Biochemist: An isoleucine near the end of a helix sits at the centre of this site on Clostridium ribose 5-phosphate isomerase. How does the starting antibody Fv meet it?

Target: MYNADKYKKIIDIICSIKGIDENELCKILKDKDLKYLLFLFLKKYKCDNLERISRDFFINNKKVVNYNFRKAQEKLLINSQFREIYFEIEKEIEK

Starting design: VH: DVQLQESGPGLVKPSQSLSLTCTVTGYSITSAFYLNWIRQFPGNKLEWMGYINLFGSTSYNPSLKSRISITRDTSKNQFFLQLNSVTTEDTATYYCAIIDFSSSYWGQGTLVTVSA VL: DIVLTQSPTIMSVSPGEKVTLTCSASSSVSGSFLYWYQQKPGSSPKVWIYSASNLASGVPARFSGSGSGTSYSLTISSMEAEDAASYFCLQTYYGRWTFGGGTKLELK

In silico complex, binder last:
Amino acid sequence: MYNADKYKKIIDIICSIKGIDENELCKILKDKDLKYLLFLFLKKYKCDNLERISRDFFINNKKVVNYNFRKAQEKLLINSQFREIYFEIEKEIEK
Amino acid sequence: DVQLQESGPGLVKPSQSLSLTCTVTGYSITSAFYLNWIRQFPGNKLEWMGYINLFGSTSYNPSLKSRISITRDTSKNQFFLQLNSVTTEDTATYYCAIIDFSSSYWGQGTLVTVSA
Amino acid sequence: DIVLTQSPTIMSVSPGEKVTLTCSASSSVSGSFLYWYQQKPGSSPKVWIYSASNLASGVPARFSGSGSGTSYSLTISSMEAEDAASYFCLQTYYGRWTFGGGTKLELK
């Protein structure tokens, strides 16, 4: 079920939900829940290479990516409301 | 089957507030990406008024400025419109709608007349 | 603030003829955020086409959607009586949504 072109779709869905323009992608990083959803889905669909992330989000440190992914996994396990949001977005990505 | 039903007063006086309720059955509003209010003026023009998203965050049409408020009550599976300081130009049919990326569900609409 | 312009406001078409409705955007819009709605008198709008070219469930195959950037169209390959309705385009660009002014399609 993994598709190399999921990167753009993930970003489009996340931007659409919060009204973030395509030229304002860094606003995703300023919203903790959006940032966590971003890293969860980039990892899930194997779109988490540093070249893409550094180009669009100016993150050049793999430790930052790994840290946020771990924090996002913790929230997914603990917070049912966040988990419901995650599953709704996942369903849309898979369409 | 998914159903949306608008309810509220059909007549409102100028300068007062318009309040509407959308009651949703057959679909949990916590699963909706966008819970919308849309109005249709005499002459059939449609205007998107705003939404509340699955995070509970809102986005509003700039033309309505700070007159509009959209809220939800997930325990009642309802969401609400408040439009303040109405004028006769706010006379329209008001729809609530769940508009997702590939599907939409609309109420039947309720006419609200703003008249002295 | 994206303005969607639909022209003409009213279009009369004979049965069996091809119909093309247009929606022009004041600035570029991703097709993923471009929708067409059909509305008949006395009814609420129904999504007809989503993501510029995907037919909604139950929409007859004679309908198609196309376009990109600032120019989008809805096409009916052969006009039928049941297709007479008002058609609206909608863009949902990152939380700022606008409808086109609509085209009323009439059977001649």

Structural biologist: Every structure and binding outcome here is a computer prediction, with nothing measured. Numbering runs sequentially along each chain; antibody residues carry VH or VL, and unlabelled residues are the target's. That isoleucine, Ile17, lies against VH Phe33, Tyr34, Leu54 and Phe55, while VL reaches the loop from Gly19 to Glu22.

Biochemist: What does VH Asn53Asp/Phe101Leu do?

Structural biologist: The asparagine hydrogen-bonds to the Ile17 backbone, and the phenylalanine rests on Ile13, Ser16 and Glu92. Predicted binding is greatly reduced. No reliable complex emerges, so contacts cannot explain why.

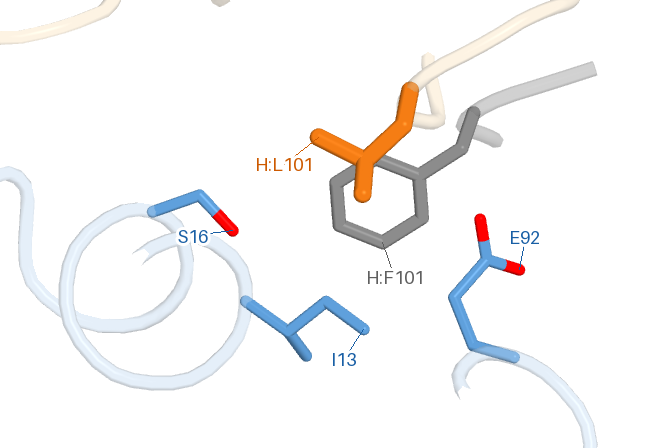
VH Phe101Leu, with the old side chain gray, the new one orange, and target Ile13, Ser16 and Glu92 blue. Only one of the repeated predictions is pictured each time, with dashes for its possible hydrogen bonds; the text counts only contacts that most of the models share.

Biochemist: And VH Thr30Arg with VL Tyr94Gly?

Structural biologist: The threonine grazes Glu84, while the tyrosine covers Cys15, Ser16 and the Gly19 loop. Predicted binding is essentially unchanged, so the starting design stays. Arginine forms a salt bridge with Glu84, and glycine only brushes Gly19 and Asp21. Either gain and loss cancel, or the ring contributes less than its footprint suggests.

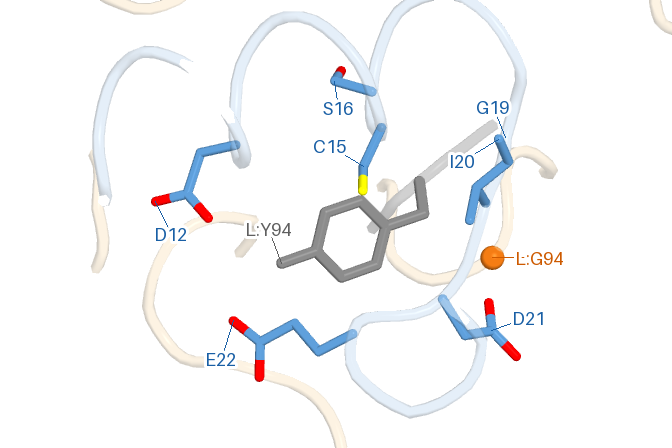
VL Tyr94Gly beside target Cys15, Ser16 and Gly19 through Glu22.

Biochemist: What about VH Asn53Asp/Leu54Ile with VL Ser32Asn/Tyr93Ile?

Structural biologist: Beforehand, asparagine bonds to the Ile17 backbone, leucine touches Ile17 and Ile85, serine has no lasting partner, and tyrosine meets Asp21. Predicted binding is improved, making this the best design so far. VH Asp53 pairs with Lys18, and VH Ile54 lies against Ile85 and Glu88. VL Asn32 skims Lys8 and Asp12, while VL Ile93 keeps the Asp21 contact. The new charge pair plausibly helps, though no edit is isolated.

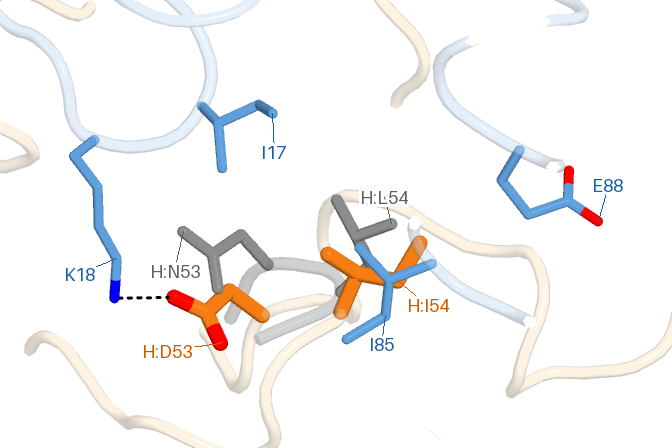
VH Asn53Asp/Leu54Ile with target Ile17, Lys18, Ile85 and Glu88.

Biochemist: From there, VH Thr30Arg/Asp100Lys?

Structural biologist: The threonine lightly touches Glu84; the aspartate pairs with Lys95 but sits near the like-charged Glu92. This variant is expected to be a much weaker binder. Arginine bridges to Glu84 and lysine to Glu92, which looks favorable despite the lost Lys95 pairing, so the contacts leave the drop unexplained.

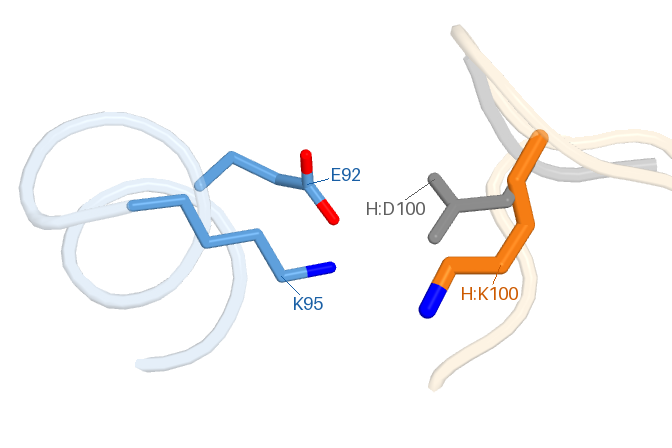
VH Asp100Lys with target Glu92 and Lys95.

Biochemist: How does VH Thr30Arg/Phe101Leu fare?

Structural biologist: The threonine skims Glu84, and the ring leans on Ser16 and Glu92. Predicted binding is sharply reduced. The antibody's placement is too uncertain to offer a reason.

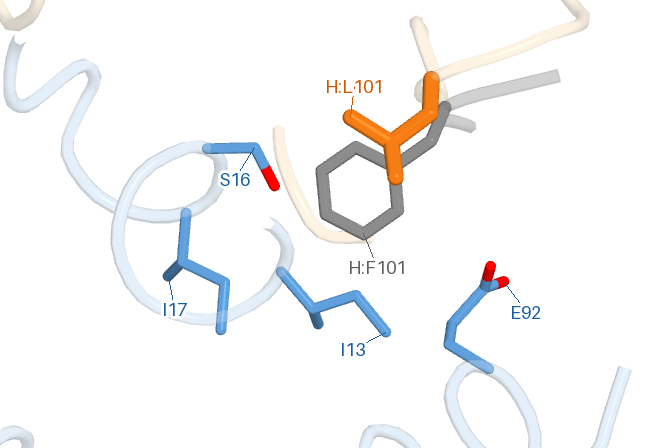
VH Phe101Leu near target Ile13, Ser16, Ile17 and Glu92.

Biochemist: And VL Ile93Val/Tyr94Phe?

Structural biologist: Both old residues contact Asp21, and the tyrosine's backbone hydrogen-bonds to that of Gly19. The variant is predicted to bind far more weakly. Valine makes no stable contact, while phenylalanine meets Ile20 and Asp21 without the backbone bond. Trimming just a methyl and a hydroxyl may shift how this loop sits.

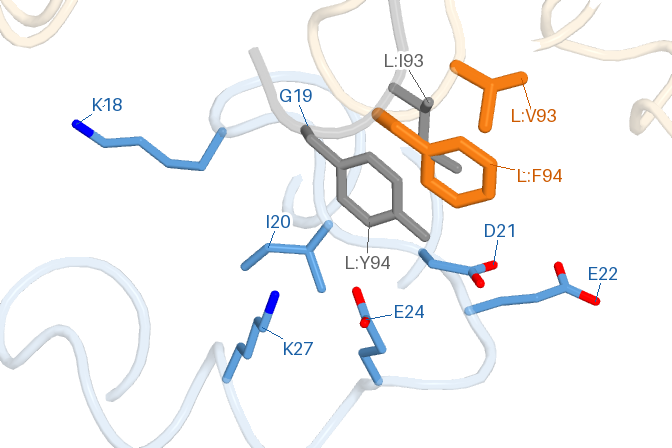
VL Ile93Val/Tyr94Phe with target Gly19, Ile20 and Asp21.

Biochemist: What of VH Tyr51Asp/Phe55Met with VL Phe33Val/Thr92Arg?

Structural biologist: VH Phe55 nestles among Ile17, Lys18, Asp33, Leu34, Leu37 and Ile85, and VL Phe33 covers Gly19 through Asp21. The tyrosine grazes Ile17, the threonine Gly19. Predicted binding is greatly reduced, with no dependable bound structure. Replacing both well-packed phenylalanines is a plausible cause, but so are the added charges.

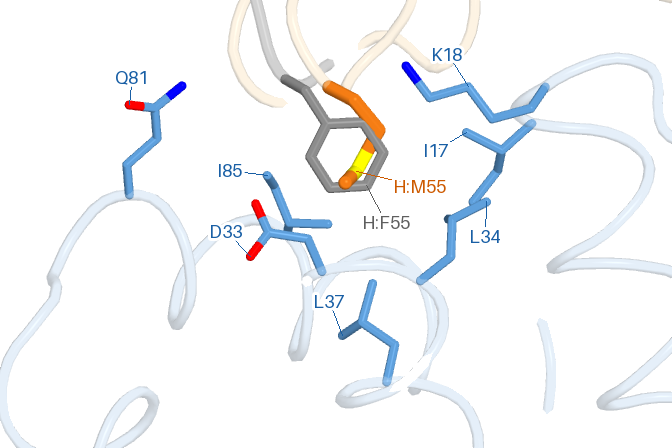
VH Phe55Met among target Ile17, Lys18, Leu34, Leu37 and Ile85.

Biochemist: What happens with VH Asp100Lys and VL Tyr94Gly?

Structural biologist: The aspartate pairs with Lys95 close to Glu92; the tyrosine touches Asp21 and bonds to Gly19. This variant is predicted to bind more tightly and becomes the best design so far. Lysine bridges to Glu88, and glycine keeps the Gly19 backbone bond, which needs no side chain. A positive charge may suit this acidic helix, yet neither edit brought a gain alongside VH Thr30Arg, so context seems to matter.

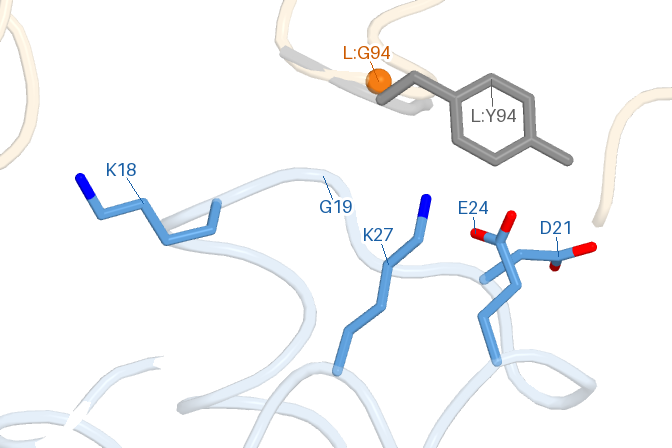
VL Tyr94Gly near target Lys18, Gly19 and Asp21.

Biochemist: And the reversions VH Lys100Asp and VL Ile93Tyr?

Structural biologist: The lysine pairs with Glu88, and the isoleucine now just brushes Gly19. Predicted binding is reduced. Tyrosine gains packing and a hydrogen bond with Glu24, but aspartate again sits near Glu92. Trading attraction for repulsion probably outweighs that gain.

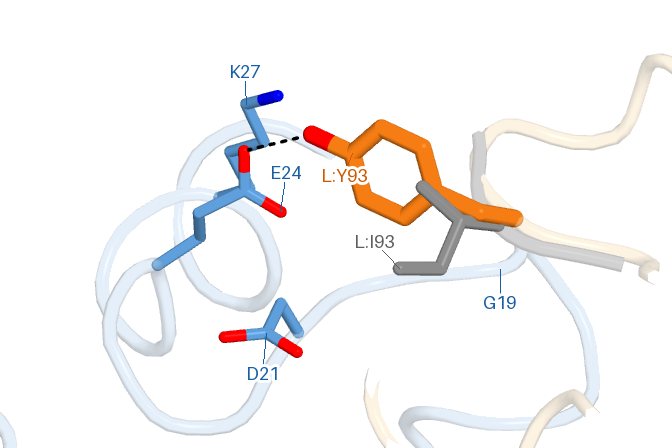
VL Ile93Tyr with target Gly19, Asp21 and Glu24.

Biochemist: How about VH Thr30Ile/Phe55Trp/Ser57Thr with VL Gly94Lys?

Structural biologist: Here threonine hydrogen-bonds to Glu84, phenylalanine fills the pocket by Leu34, serine skims Lys18, and glycine bonds to Gly19. A far weaker binder is expected. Its position is unresolved; tryptophan might overfill the pocket, but any of the edits could contribute.

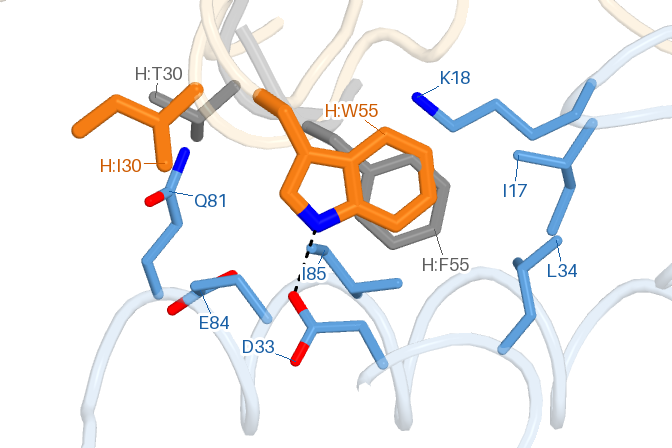
VH Thr30Ile/Phe55Trp with target Ile17, Leu34, Glu84 and Ile85.

Biochemist: What does VH Tyr34Phe/Phe101Leu do?

Structural biologist: The tyrosine lies on Ile17 and hydrogen-bonds to the Ser16 and Ile17 backbone; the phenylalanine touches Ser16 and Glu92. Predicted binding is improved, and this is now the best design so far. VH Phe34 stays on Ile17 without those bonds, while VH Leu101 reaches Ile13 as well as Ser16 and Glu92. The same leucine appeared in two poorly faring variants, so it may need these altered surroundings to fit.

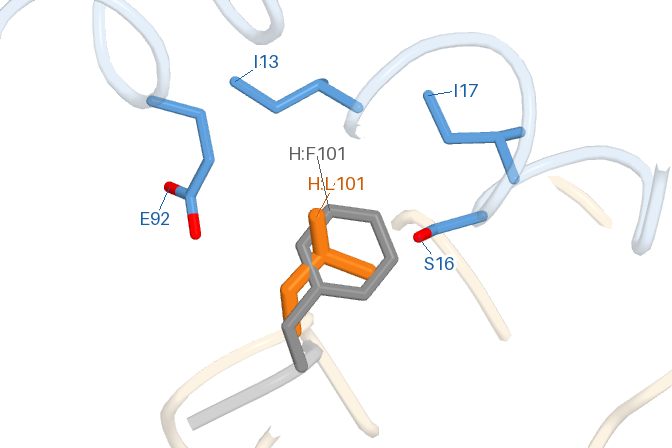
VH Phe101Leu beside target Ile13, Ser16, Ile17 and Glu92.

Biochemist: And VH Ser31Gly/Phe34Tyr?

Structural biologist: The serine hydrogen-bonds to Glu84 and Glu88, and the phenylalanine sits on Ile17. This is expected to be a weaker binder. Tyrosine regains its bonds to the target backbone, but glycine hardly reaches Glu88. Losing the serine's bonds may be the cost, though the restored hydroxyl could share the blame.

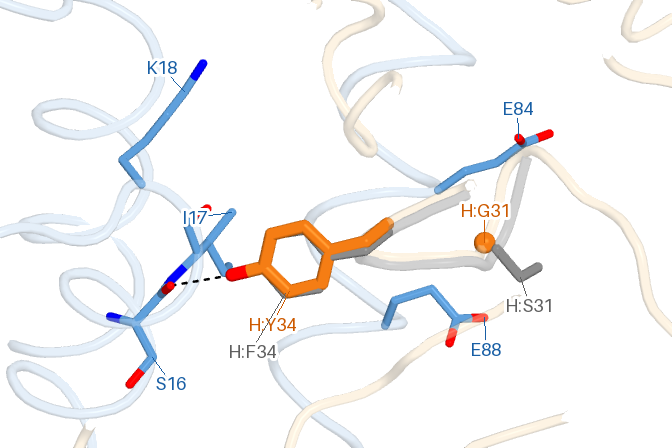
VH Ser31Gly/Phe34Tyr with target Ser16, Ile17, Glu84 and Glu88.

Biochemist: What about VH Ser102Asn with VL Ser30Ala/Asn32Gly/Phe33Leu?

Structural biologist: VH Ser102 hydrogen-bonds to Lys95. In VL, the serine grazes Asp21 and Glu22, the asparagine grazes Asp12 and Ser16, and the phenylalanine spans Gly19 through Asp21. Predicted binding is reduced. VH Asn102 loses the bond and VL Leu33 retains only Gly19. Those losses apparently outweigh alanine settling against Asp21 and Glu22 and a new bridge from VH Lys100 to Glu92.

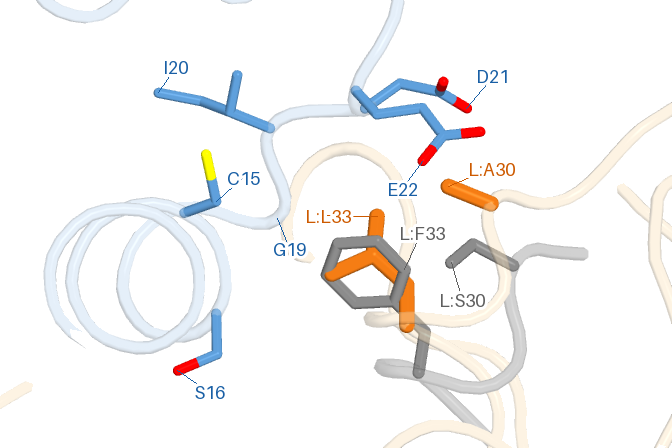
VL Ser30Ala/Phe33Leu beside target Gly19 through Glu22.

Biochemist: How does VH Phe33Gln/Phe34Thr with VL Thr92Ile/Gly95Gln fare?

Structural biologist: Both rings contact Ile17, and VH Phe33 also meets Glu88, Ile89 and Glu92. The VL residues skim Gly19, the glycine also Lys18. The variant is predicted to bind much more weakly and has no convincing placement. Smaller polar side chains probably cover the hydrophobic Ile17 poorly.

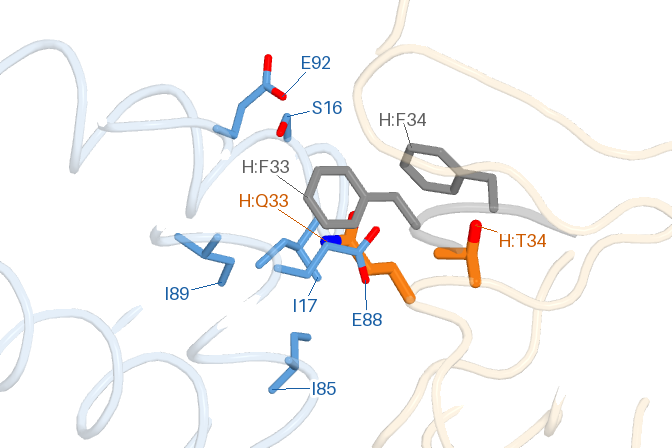
VH Phe33Gln/Phe34Thr with target Ile17, Glu88, Ile89 and Glu92.

Biochemist: And VH Phe33Leu with VL Thr92Pro?

Structural biologist: The ring sits between Ile17 and the helix bearing Ile89; the threonine brushes Gly19. Predicted binding is greatly reduced, and the new contacts are uncertain. Leucine may be too small to span both helices, or proline may distort its loop.

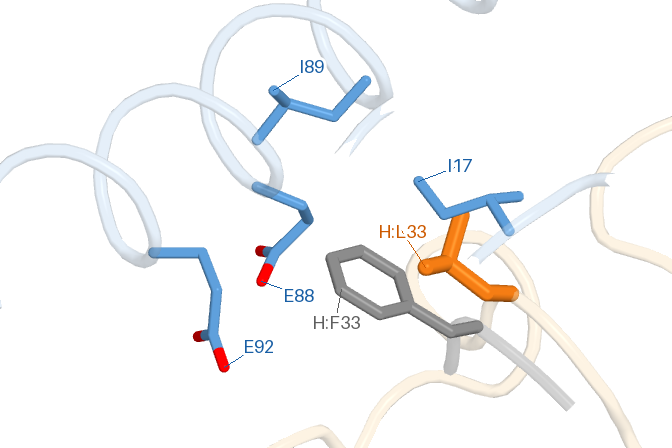
VH Phe33Leu overlaid on the earlier design's pose, with target Ile17, Glu88, Ile89 and Glu92.

Biochemist: What of VH Phe33Lys/Ile54Tyr?

Structural biologist: The phenylalanine touches Ile17, Glu88, Ile89 and Glu92, and the isoleucine rests on Ile85 and Glu88. The prediction is much weaker binding, without a trustworthy complex. Despite the nearby glutamates, lysine may pay for burying its charge between isoleucines, and tyrosine could crowd its neighbors.

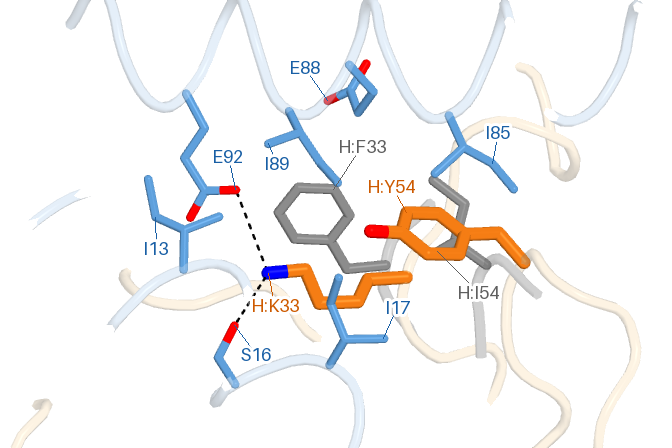
VH Phe33Lys/Ile54Tyr near target Ile17, Ile85, Glu88, Ile89 and Glu92.

Biochemist: What happens with VH Thr30Asn/Phe33Tyr and VL Ser30Asn/Gly94Trp?

Structural biologist: Threonine lightly contacts Glu84, and serine Asp21 and Glu22. The ring lies between Ile17 and Ile89, and glycine bonds to Gly19. Predicted binding is steeply reduced. With no settled structure, the added hydroxyl and the bulky tryptophan are only suspects.

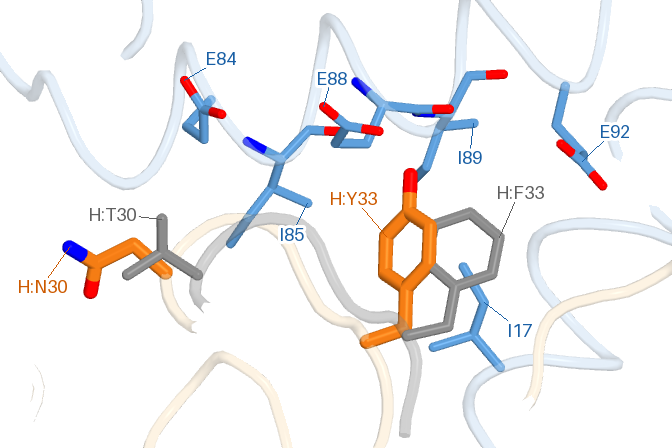
VH Thr30Asn/Phe33Tyr overlaid on the earlier design's pose, with target Ile17, Glu84, Glu88 and Ile89.

Biochemist: And VH Ile54Val with VL Gly94Leu?

Structural biologist: The isoleucine lies against Ile85 and Glu88, and glycine holds the Gly19 backbone. This is expected to be a far weaker binder, with no clear bound arrangement. Valine may lose packing, or leucine may disturb the loop, although size alone is a poor explanation because tyrosine once fitted there.

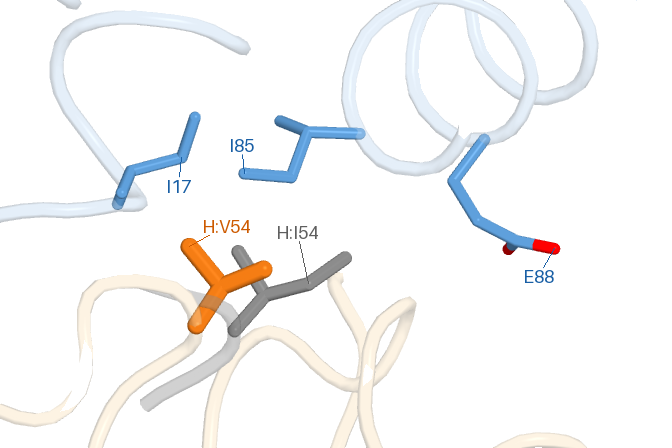
VH Ile54Val with target Ile17, Ile85 and Glu88.

Biochemist: Which design is best overall?

Structural biologist: The one carrying VH Tyr34Phe/Asn53Asp/Leu54Ile/Asp100Lys/Phe101Leu and VL Ser32Asn/Tyr93Ile/Tyr94Gly. It is predicted to bind far more tightly than the start, with a confidently modelled interface.

Final design: VH: DVQLQESGPGLVKPSQSLSLTCTVTGYSITSAFFLNWIRQFPGNKLEWMGYIDIFGSTSYNPSLKSRISITRDTSKNQFFLQLNSVTTEDTATYYCAIIKLSSSYWGQGTLVTVSA VL: DIVLTQSPTIMSVSPGEKVTLTCSASSSVSGNFLYWYQQKPGSSPKVWIYSASNLASGVPARFSGSGSGTSYSLTISSMEAEDAASYFCLQTIGGRWTFGGGTKLELK

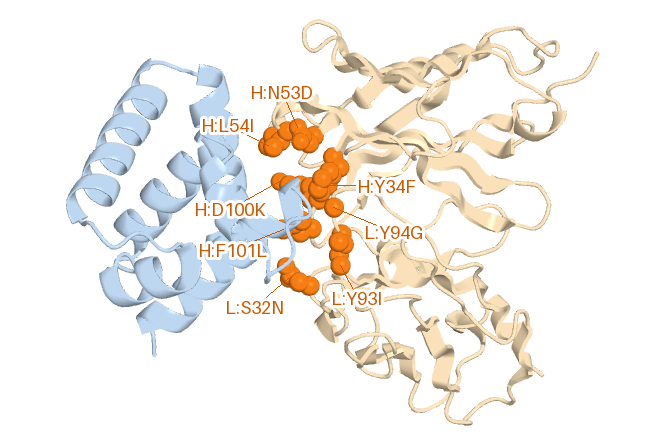
The whole final complex, target pale blue and binder pale orange, with side chains that differ from the start as orange spheres.

Biochemist: So what does this target want from a binder?

Structural biologist: The predictions favor a hydrophobic centre: phenylalanines at VH 33, 34 and 55 around Ile17, with VH Ile54 on Ile85 and VH Leu101 on Ile13. Around it they favor complementary polar groups, namely VH Asp53 for Lys18, VH Lys100 for Glu88, VH Ser31 for Glu84 and Glu88, and VH Ser102 for Lys95. On the Gly19 loop, they favor the VL Phe33 ring and a backbone bond from VL 94, where glycine suffices.

They argue against replacing VH Phe33 or Phe55, shortening the contacting isoleucines, or returning an acid beside Glu92. An extra salt bridge alone guarantees nothing, and because the edits all come in groups, each preference is an inference that may depend on its neighbors.